# Editing a minibinder against a pyridoxamine 5'-phosphate oxidase domain protein

The target is Pyridoxamine 5'-phosphate oxidase N-terminal domain-containing protein.

Target sequence: MNDVVKFLQDSPIQYLATVGSDNKAKCRPFTFVGEIDEKLWFCTDNQHEAYMDMQYNPWIEFAGPGSENSWMRLSGKAVFEENMEAKKICLSVPLVKEYYKTADNPALAVFYLADAHAQIADMYENSPKRYDL

Starting binder: SMSEEERKEIKEFYDKEAEELEKEIEEKAEEVRAKGASDKETREAVRPIMRDLQRLLAIYLMIMQ

Modelled complex:
């Protein structure tokens, strides 16, 4: 498991930045689904602002704290693609299952990051660690 | 978008799940401290349950957007 996947698993709450159709920054809490075939997958609702923003401009960035005064920036291009494995992982969470019920729910959308780059930094190291994904 | 009834149902589900996880954290902390765990050892023992609670919150916030 690479350092980026471990960071996301260990620190579930991350914040997703998007560009709205008004060309302004928007940000909200988000969480990671998992790594499938060496891609980082996420889920969202196609009725939410984040989804609309990513259709307008797919270049996004996650940021959030980790353990021991660390933090990560993870950027890339959101690519929406049907993936039943990703949807099933998302639905394995009881709260997601309670609301969306099945993988056939048209509102449930999954995407992966293409051209992804990550930077993990803390207060103790002289420079951040960088990753091309 | 989510109806008011759906929002109420999801919040009640979240509240119940969160309460159960919080209880598990308290019980785990009591268990390991009774066996002589240090503060550091206690934090390590409850950390997996704390991550589950954090994930539940993140997903709740995503759904409720």
């Amino acid at each position: 498991m690479n350092d980026v996947v471990k960071f996301l698993q260990d620190s579930p709450i991350q914040y997703l930045a998007t560009v709205g159709s008004d060309n302004k920054a928007k940000c909200r809490p988000f969480t990671f689904v998992g790594e499938i075939d060496e891609k980082l997958w996420f889920c969202t609702d196609n009725q939410h602002e984040a989804y609309m923003d990513m259709q307008y401009n797919p270049w996004i960035e996650f940021a959030g704290p980790g353990s021991e005064n660390s933090w990560m920036r993870l950027s890339g291009k959101a690519v929406f693609e049907e993936n039943m494995e990703a949807k099933k992982i998302c639905l394995s969470v009881p709260l997601v299952k309670e609301y969306y019920k099945t993988a056939d729910n048209p509102a449930l959308a999954v995407f992966y990051l293409a051209d992804a780059h990550a930077q993990i930094a803390d207060m103790y190291e002289n420079s951040p660690k960088r990753y091309d994904l | 978008s989510m109806s008011e009834e759906e929002r109420k149902e999801i919040k009640e589900f979240y509240d119940k799940e969160a309460e159960e996880l919080e209880k598990e954290i308290e019980e785990k902390a009591e268990e390991v401290r009774a066996k002589g765990a240090s503060d550091k050892e206690t934090r390590e023992a409850v950390r997996p349950i704390m991550r589950d609670l954090q994930r539940l919150l993140a997903i709740y916030l995503m759904i409720m957007q």

All structures and binding effects described here are predicted by computation, and none has been measured in a laboratory.

## Around target E98, T31 and L95

Step 1. Binder E9 has no lasting target contact, while M62 rests on target F30 and T31 and hydrogen-bonds through its backbone to target H48. What do E9R and M62Q do?

Result: A predicted gain, and this design becomes the parent for further edits. R9 forms a salt bridge with target E98, despite the target's positive K101 nearby. Q62 keeps the F30 contact and hydrogen-bonds to target T31 and the backbone of target C43. Either pairing could contribute.

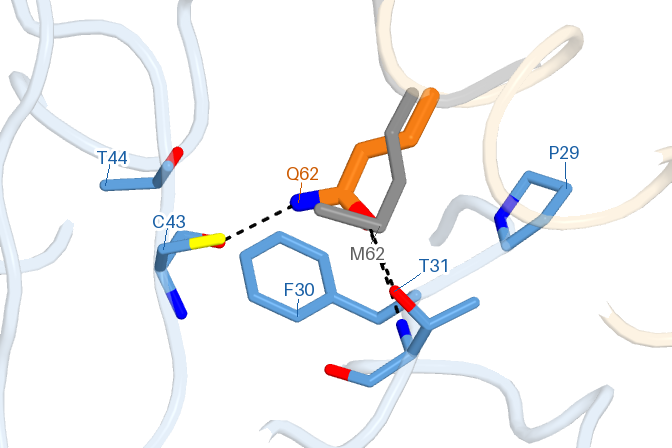
M62Q, with the old side chain gray, the new one orange, and target residues including F30, T31 and C43 blue. These views use one predicted model apiece and draw its polar contacts as dashes; some don't hold up in repeat predictions, and the text doesn't count them.

Step 2. Binder L56 leans on target L95, and Q62 bonds to target T31 and C43. How do L56T and Q62M fare?

Result: Predicted binding is about the same, so the parent stays. T56 only grazes L95, and M62 touches target F30 without the hydrogen bonds. Those bonds look dispensable, hinting that R9 mattered more in step 1.

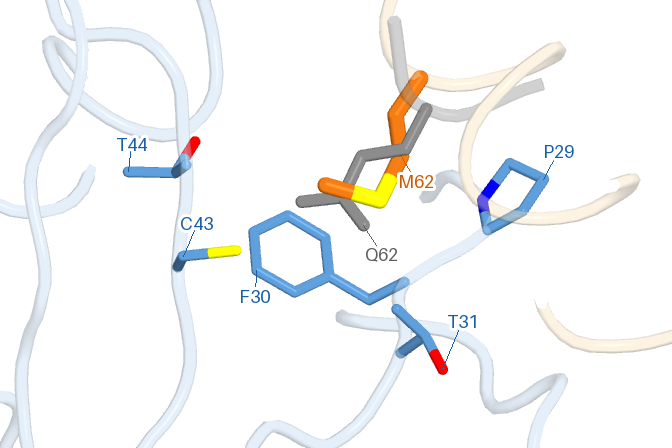
Q62M beside target F30, T31 and C43.

Step 3. Binder L56, I59 and Y60 all touch target L95, with I59 also reaching target T31, V93 and V96. What follows from L56Q, I59V and Y60F?

Result: The edits are predicted to be tolerated, but are not kept. V59 and F60 preserve their predecessors' contacts while Q56 makes only glancing ones, suggesting that close packing at 56 is optional.

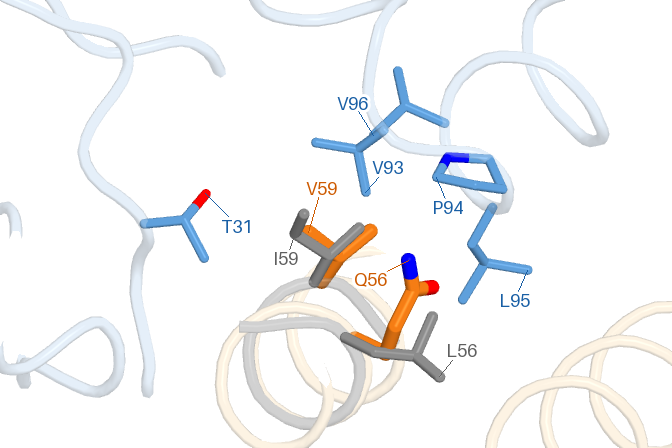
I59V and L56Q near target T31, V93, L95 and V96.

## Around target D10, P12 and I13

Step 4. Binder R9 pairs with target E98, R55 meets target P12 and the Q9 backbone, and I63 sits against target L95, Y99 and Y100. What about R9I, R55L and I63L?

Result: The predicted effect is negative. L63 keeps the same partners and L55 touches target P12 and T31, but the salt bridge and the hydrogen bond to Q9 disappear. Losing these polar links is the likely cost.

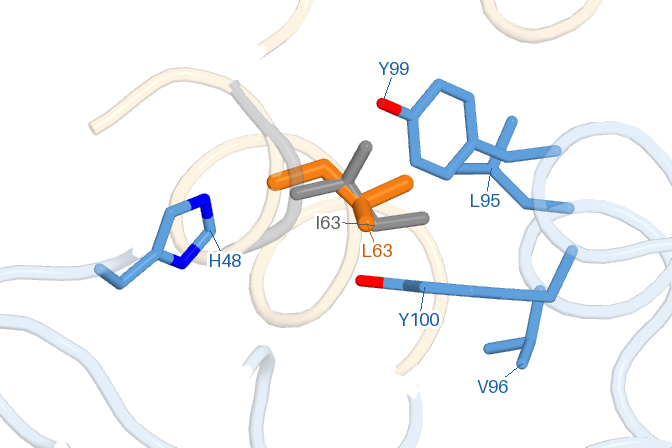
I63L among target L95, Y99 and Y100.

Step 5. Binder R51 makes a salt bridge with target D10, and I59 contacts target T31, V93, L95 and V96. What happens with R51I and I59V?

Result: This is a better predicted binder and the new parent. I51 lies across target D10 and P12, binder R47 takes over the salt bridge, and V59 retains its partners. Since I59V was part of a neutral step earlier, nonpolar contact with the proline ring is a plausible source of the gain.

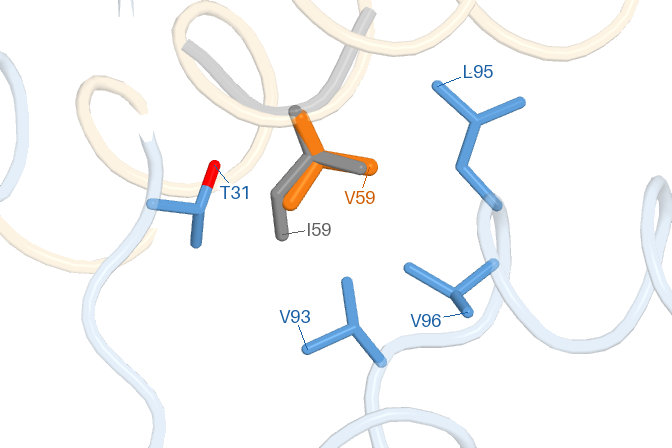
I59V facing target T31, V93, L95 and V96.

Step 6. Binder R47 now pairs with target D10, and A58 touches target I13. Do R47Q and A58S change anything?

Result: The predicted effect is neutral, and the parent stands. Q47 loses the salt bridge, while S58 hydrogen-bonds to target T31 and the backbones of target P12 and F30. The changes may cancel, or both may matter little.

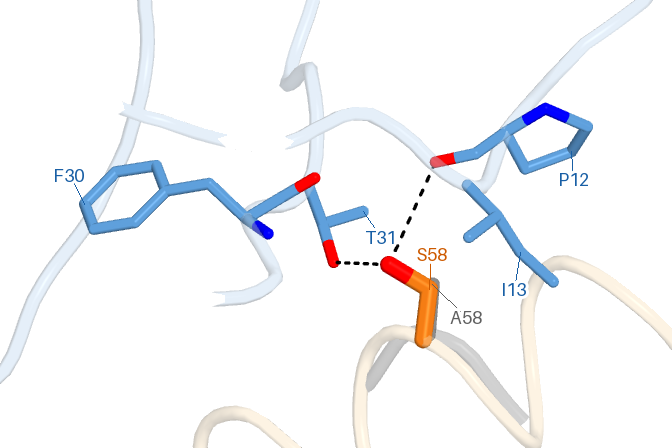
A58S beside target P12, I13, F30 and T31.

Step 7. Binder S1 brushes target Q47, I51 covers target D10 and P12, and R55 also meets P12. How does the design respond to S1Y, I51Y and R55Y?

Result: A large predicted loss. Y1 gains a backbone hydrogen bond to target Q47, and Y55 reaches target T31 and V93. However, binder positions 47 and 51 lose target D10, and binder Q54 leaves target P12. The bulky rings may crowd this patch.

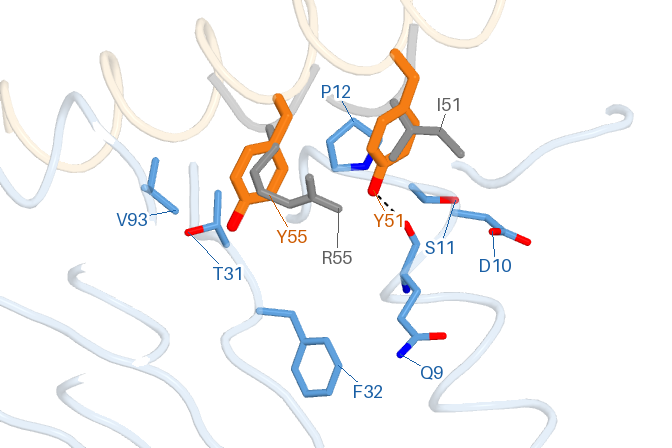
R55Y and I51Y near target D10, P12, T31 and V93.

Step 8. Binder E24 has no stable target partner, L56 touches target L95, and A58 touches target I13. What comes of E24R, L56A and A58V?

Result: The combination is predicted to be advantageous and becomes the parent. V58 extends beyond I13 to target P29, F30 and T31, and binder E17 now meets target P94. With R24 still unpartnered and A56 hardly reaching L95, the likeliest explanation is that valine fills space alanine left empty.

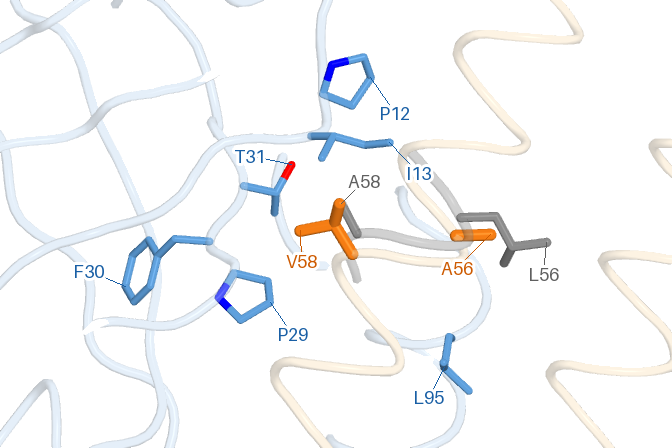
A58V and L56A with target I13, P29, F30, T31 and L95.

Step 9. Binder V58 nestles among target I13, P29, F30 and T31, while Q65 rests on target H48. What is the effect of V58A and Q65K?

Result: This is a poorer predicted binder. A58 retains only I13, which supports the space-filling idea. K65 also brings a positive charge close to target R28, so repulsion may share the blame.

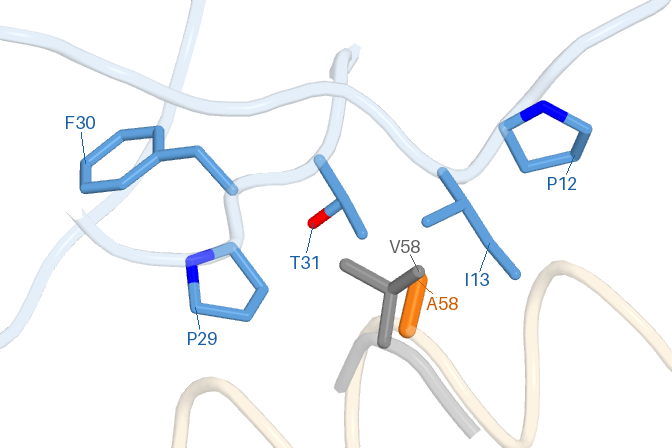
V58A beside target I13, P29, F30 and T31.

## The binder's first helix and the target's P94 to Y100 stretch

Step 10. Binder I10 contacts target L95 and Y99, E17 meets target P94, and R55 spans target P12 and V93. Where do I10V, E17A and R55A lead?

Result: To a predicted loss. V10 keeps its partners, but A17 no longer reaches P94 and A55 misses V93. The reach of the longer side chains probably matters, though neither is tested alone.

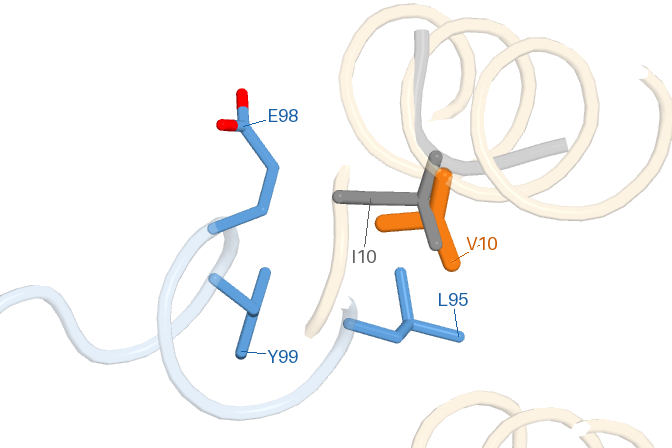
I10V near target L95, E98 and Y99.

Step 11. Binder D15, E19 and E26 make no persistent contact with the target. What do D15E, E19G and E26A bring?

Result: Predicted binding hardly moves, and the parent is retained. The replacements also stay clear of the target, which probably explains the indifference.

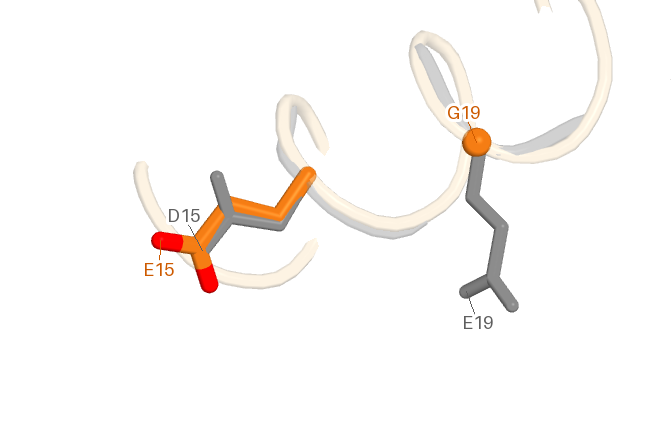
D15E and E19G, with no target residue near enough to draw.

Step 12. Binder R9 pairs with target E98, F13 covers target P94, L95 and E98, and L61 touches target P29. How about R9H, F13A and L61I?

Result: They are predicted to be tolerated, without replacing the parent. H9 hydrogen-bonds to E98, I61 stays on P29, and A13 makes only faint contact. New contacts from binder E6, I10 and Y14 may compensate, although others are lost.

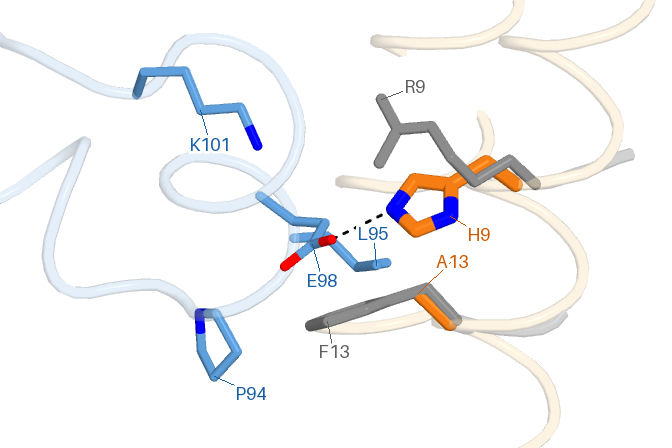
F13A and R9H with target P94, L95, E98 and K101.

Step 13. Binder E6 skims target Y99, and Y60 lies against target L95. What happens after E6K and Y60D?

Result: The pair is predicted to be damaging. K6 settles against Y99 and D60 still touches L95, so contacts alone do not explain it. Placing a charged carboxylate against leucine may carry a cost in displaced water.

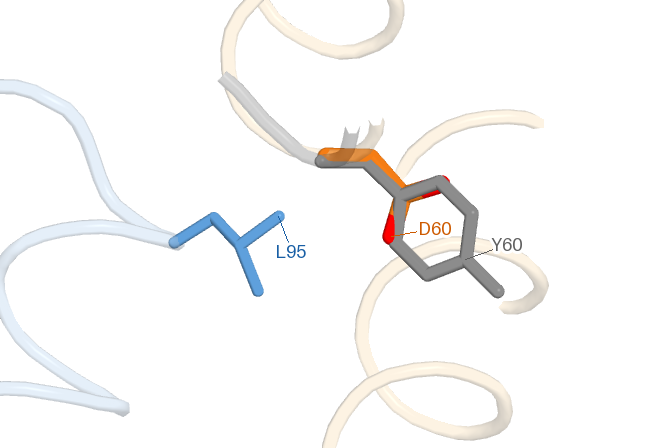
Y60D beside target L95.

## The binder's second helix across target T31

Step 14. Binder V59 touches target V93, L95 and V96, while Q62 meets target F30 and bonds to the target's T31 backbone. What if V59I and Q62M restore the starting residues?

Result: There is no clear predicted change, and the parent stays. I59 trades V93 for T31, and M62 keeps F30 without the hydrogen bond. Both positions seem to accept either residue.

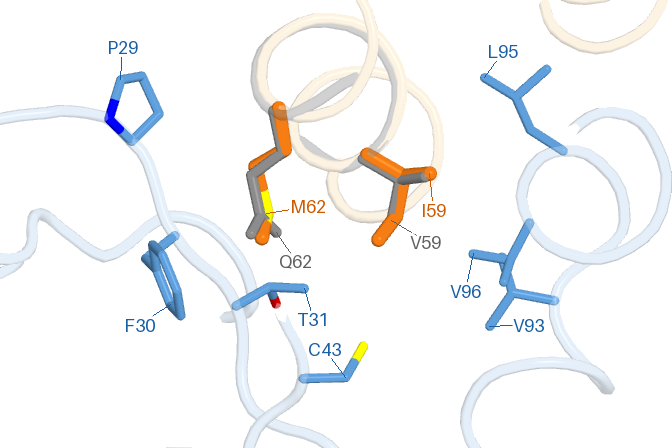
V59I and Q62M near target F30, T31, V93, L95 and V96.

Step 15. Binder R47 has no regular target partner in this parent, and I63 contacts target L95, Y99 and Y100. How do R47S and I63T compare?

Result: Predicted binding is about level, so neither is kept. S47 remains unengaged, and T63 holds L95 and Y99 but loses Y100, a contact that appears expendable.

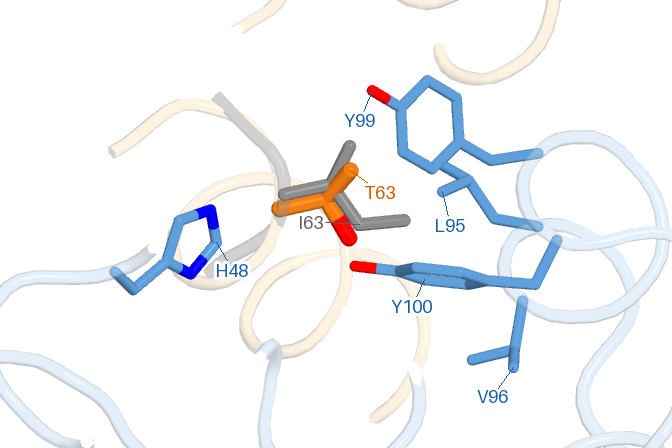
I63T among target L95, Y99 and Y100.

Step 16. Binder R9 forms its salt bridge with target E98, and V59 sits on target V93, L95 and V96. What do R9E and V59I do?

Result: The predicted effect is negative. E9 loses the bridge, I59 adds target T31, and binder R55 slips off target V93. V59I was tolerated in step 14, which points to the negative charge near E98 as the likely cause.

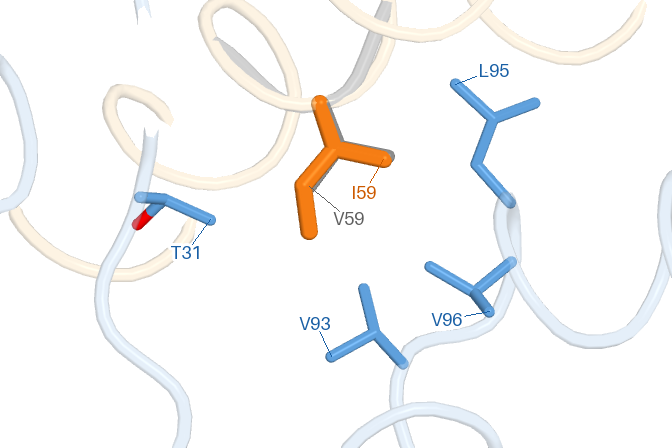
V59I facing target T31, V93, L95 and V96.

Step 17. Binder Q54 rests on target P12 and I13, and V58 on target I13, P29, F30 and T31. What follows from Q54F and V58Y?

Result: The design is a poorer predicted binder. F54 keeps the same partners, while Y58 hydrogen-bonds to target Y15 but gives up F30 and T31. Binder R55 also leaves target P12 and V93. Tyrosine may be too large for the space valine fits.

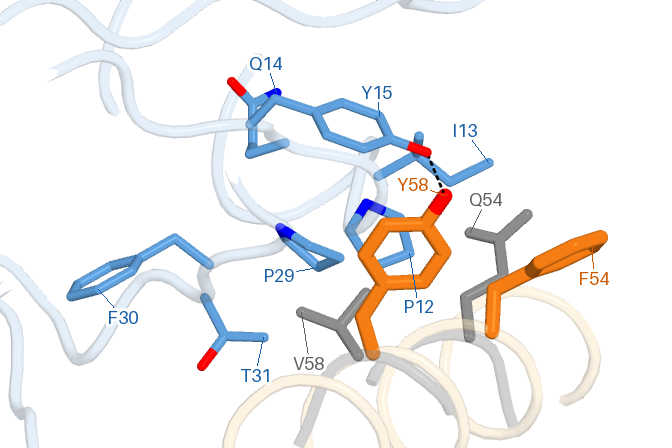
V58Y and Q54F near target P12, I13, Y15, F30 and T31.

## The whole interface

The best design is the parent from step 8, a far better predicted binder than the start, with a confidently modelled interface. It carries E9R, E24R, R51I, L56A, A58V, I59V and M62Q.

Final binder: SMSEEERKRIKEFYDKEAEELEKRIEEKAEEVRAKGASDKETREAVRPIMIDLQRALVVYLQIMQ

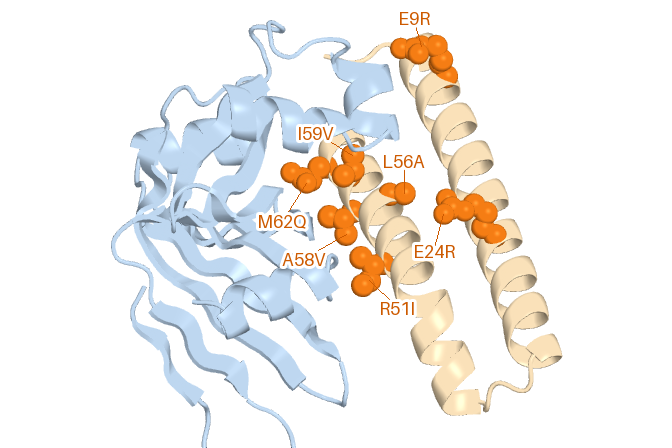
The final complex, with the target pale blue, the binder pale orange, and side chains that differ from the start as orange spheres.

Because the edits came in groups, each position's preference is an inference. The predictions favor compact, branched nonpolar side chains at binder position 51, against target D10 and P12, and at 58, among target I13, P29, F30 and T31. They also favor a partner for target E98 at binder position 9, either arginine or a hydrogen-bonding histidine.

Binder I10, V59, Y60 and I63 cover the patch around target L95, where similarly shaped, uncharged substitutes are tolerated. Binder position 62 accepts glutamine or methionine against target F30, and position 56 is permissive. Binder R55 looks worth keeping, since every step that replaced it gave a predicted loss.

On the binder, the predictions argue against acidic residues at 9 and 60, tyrosines crowding 51, 55 or 58, and possibly a positive charge at 65 beside target R28.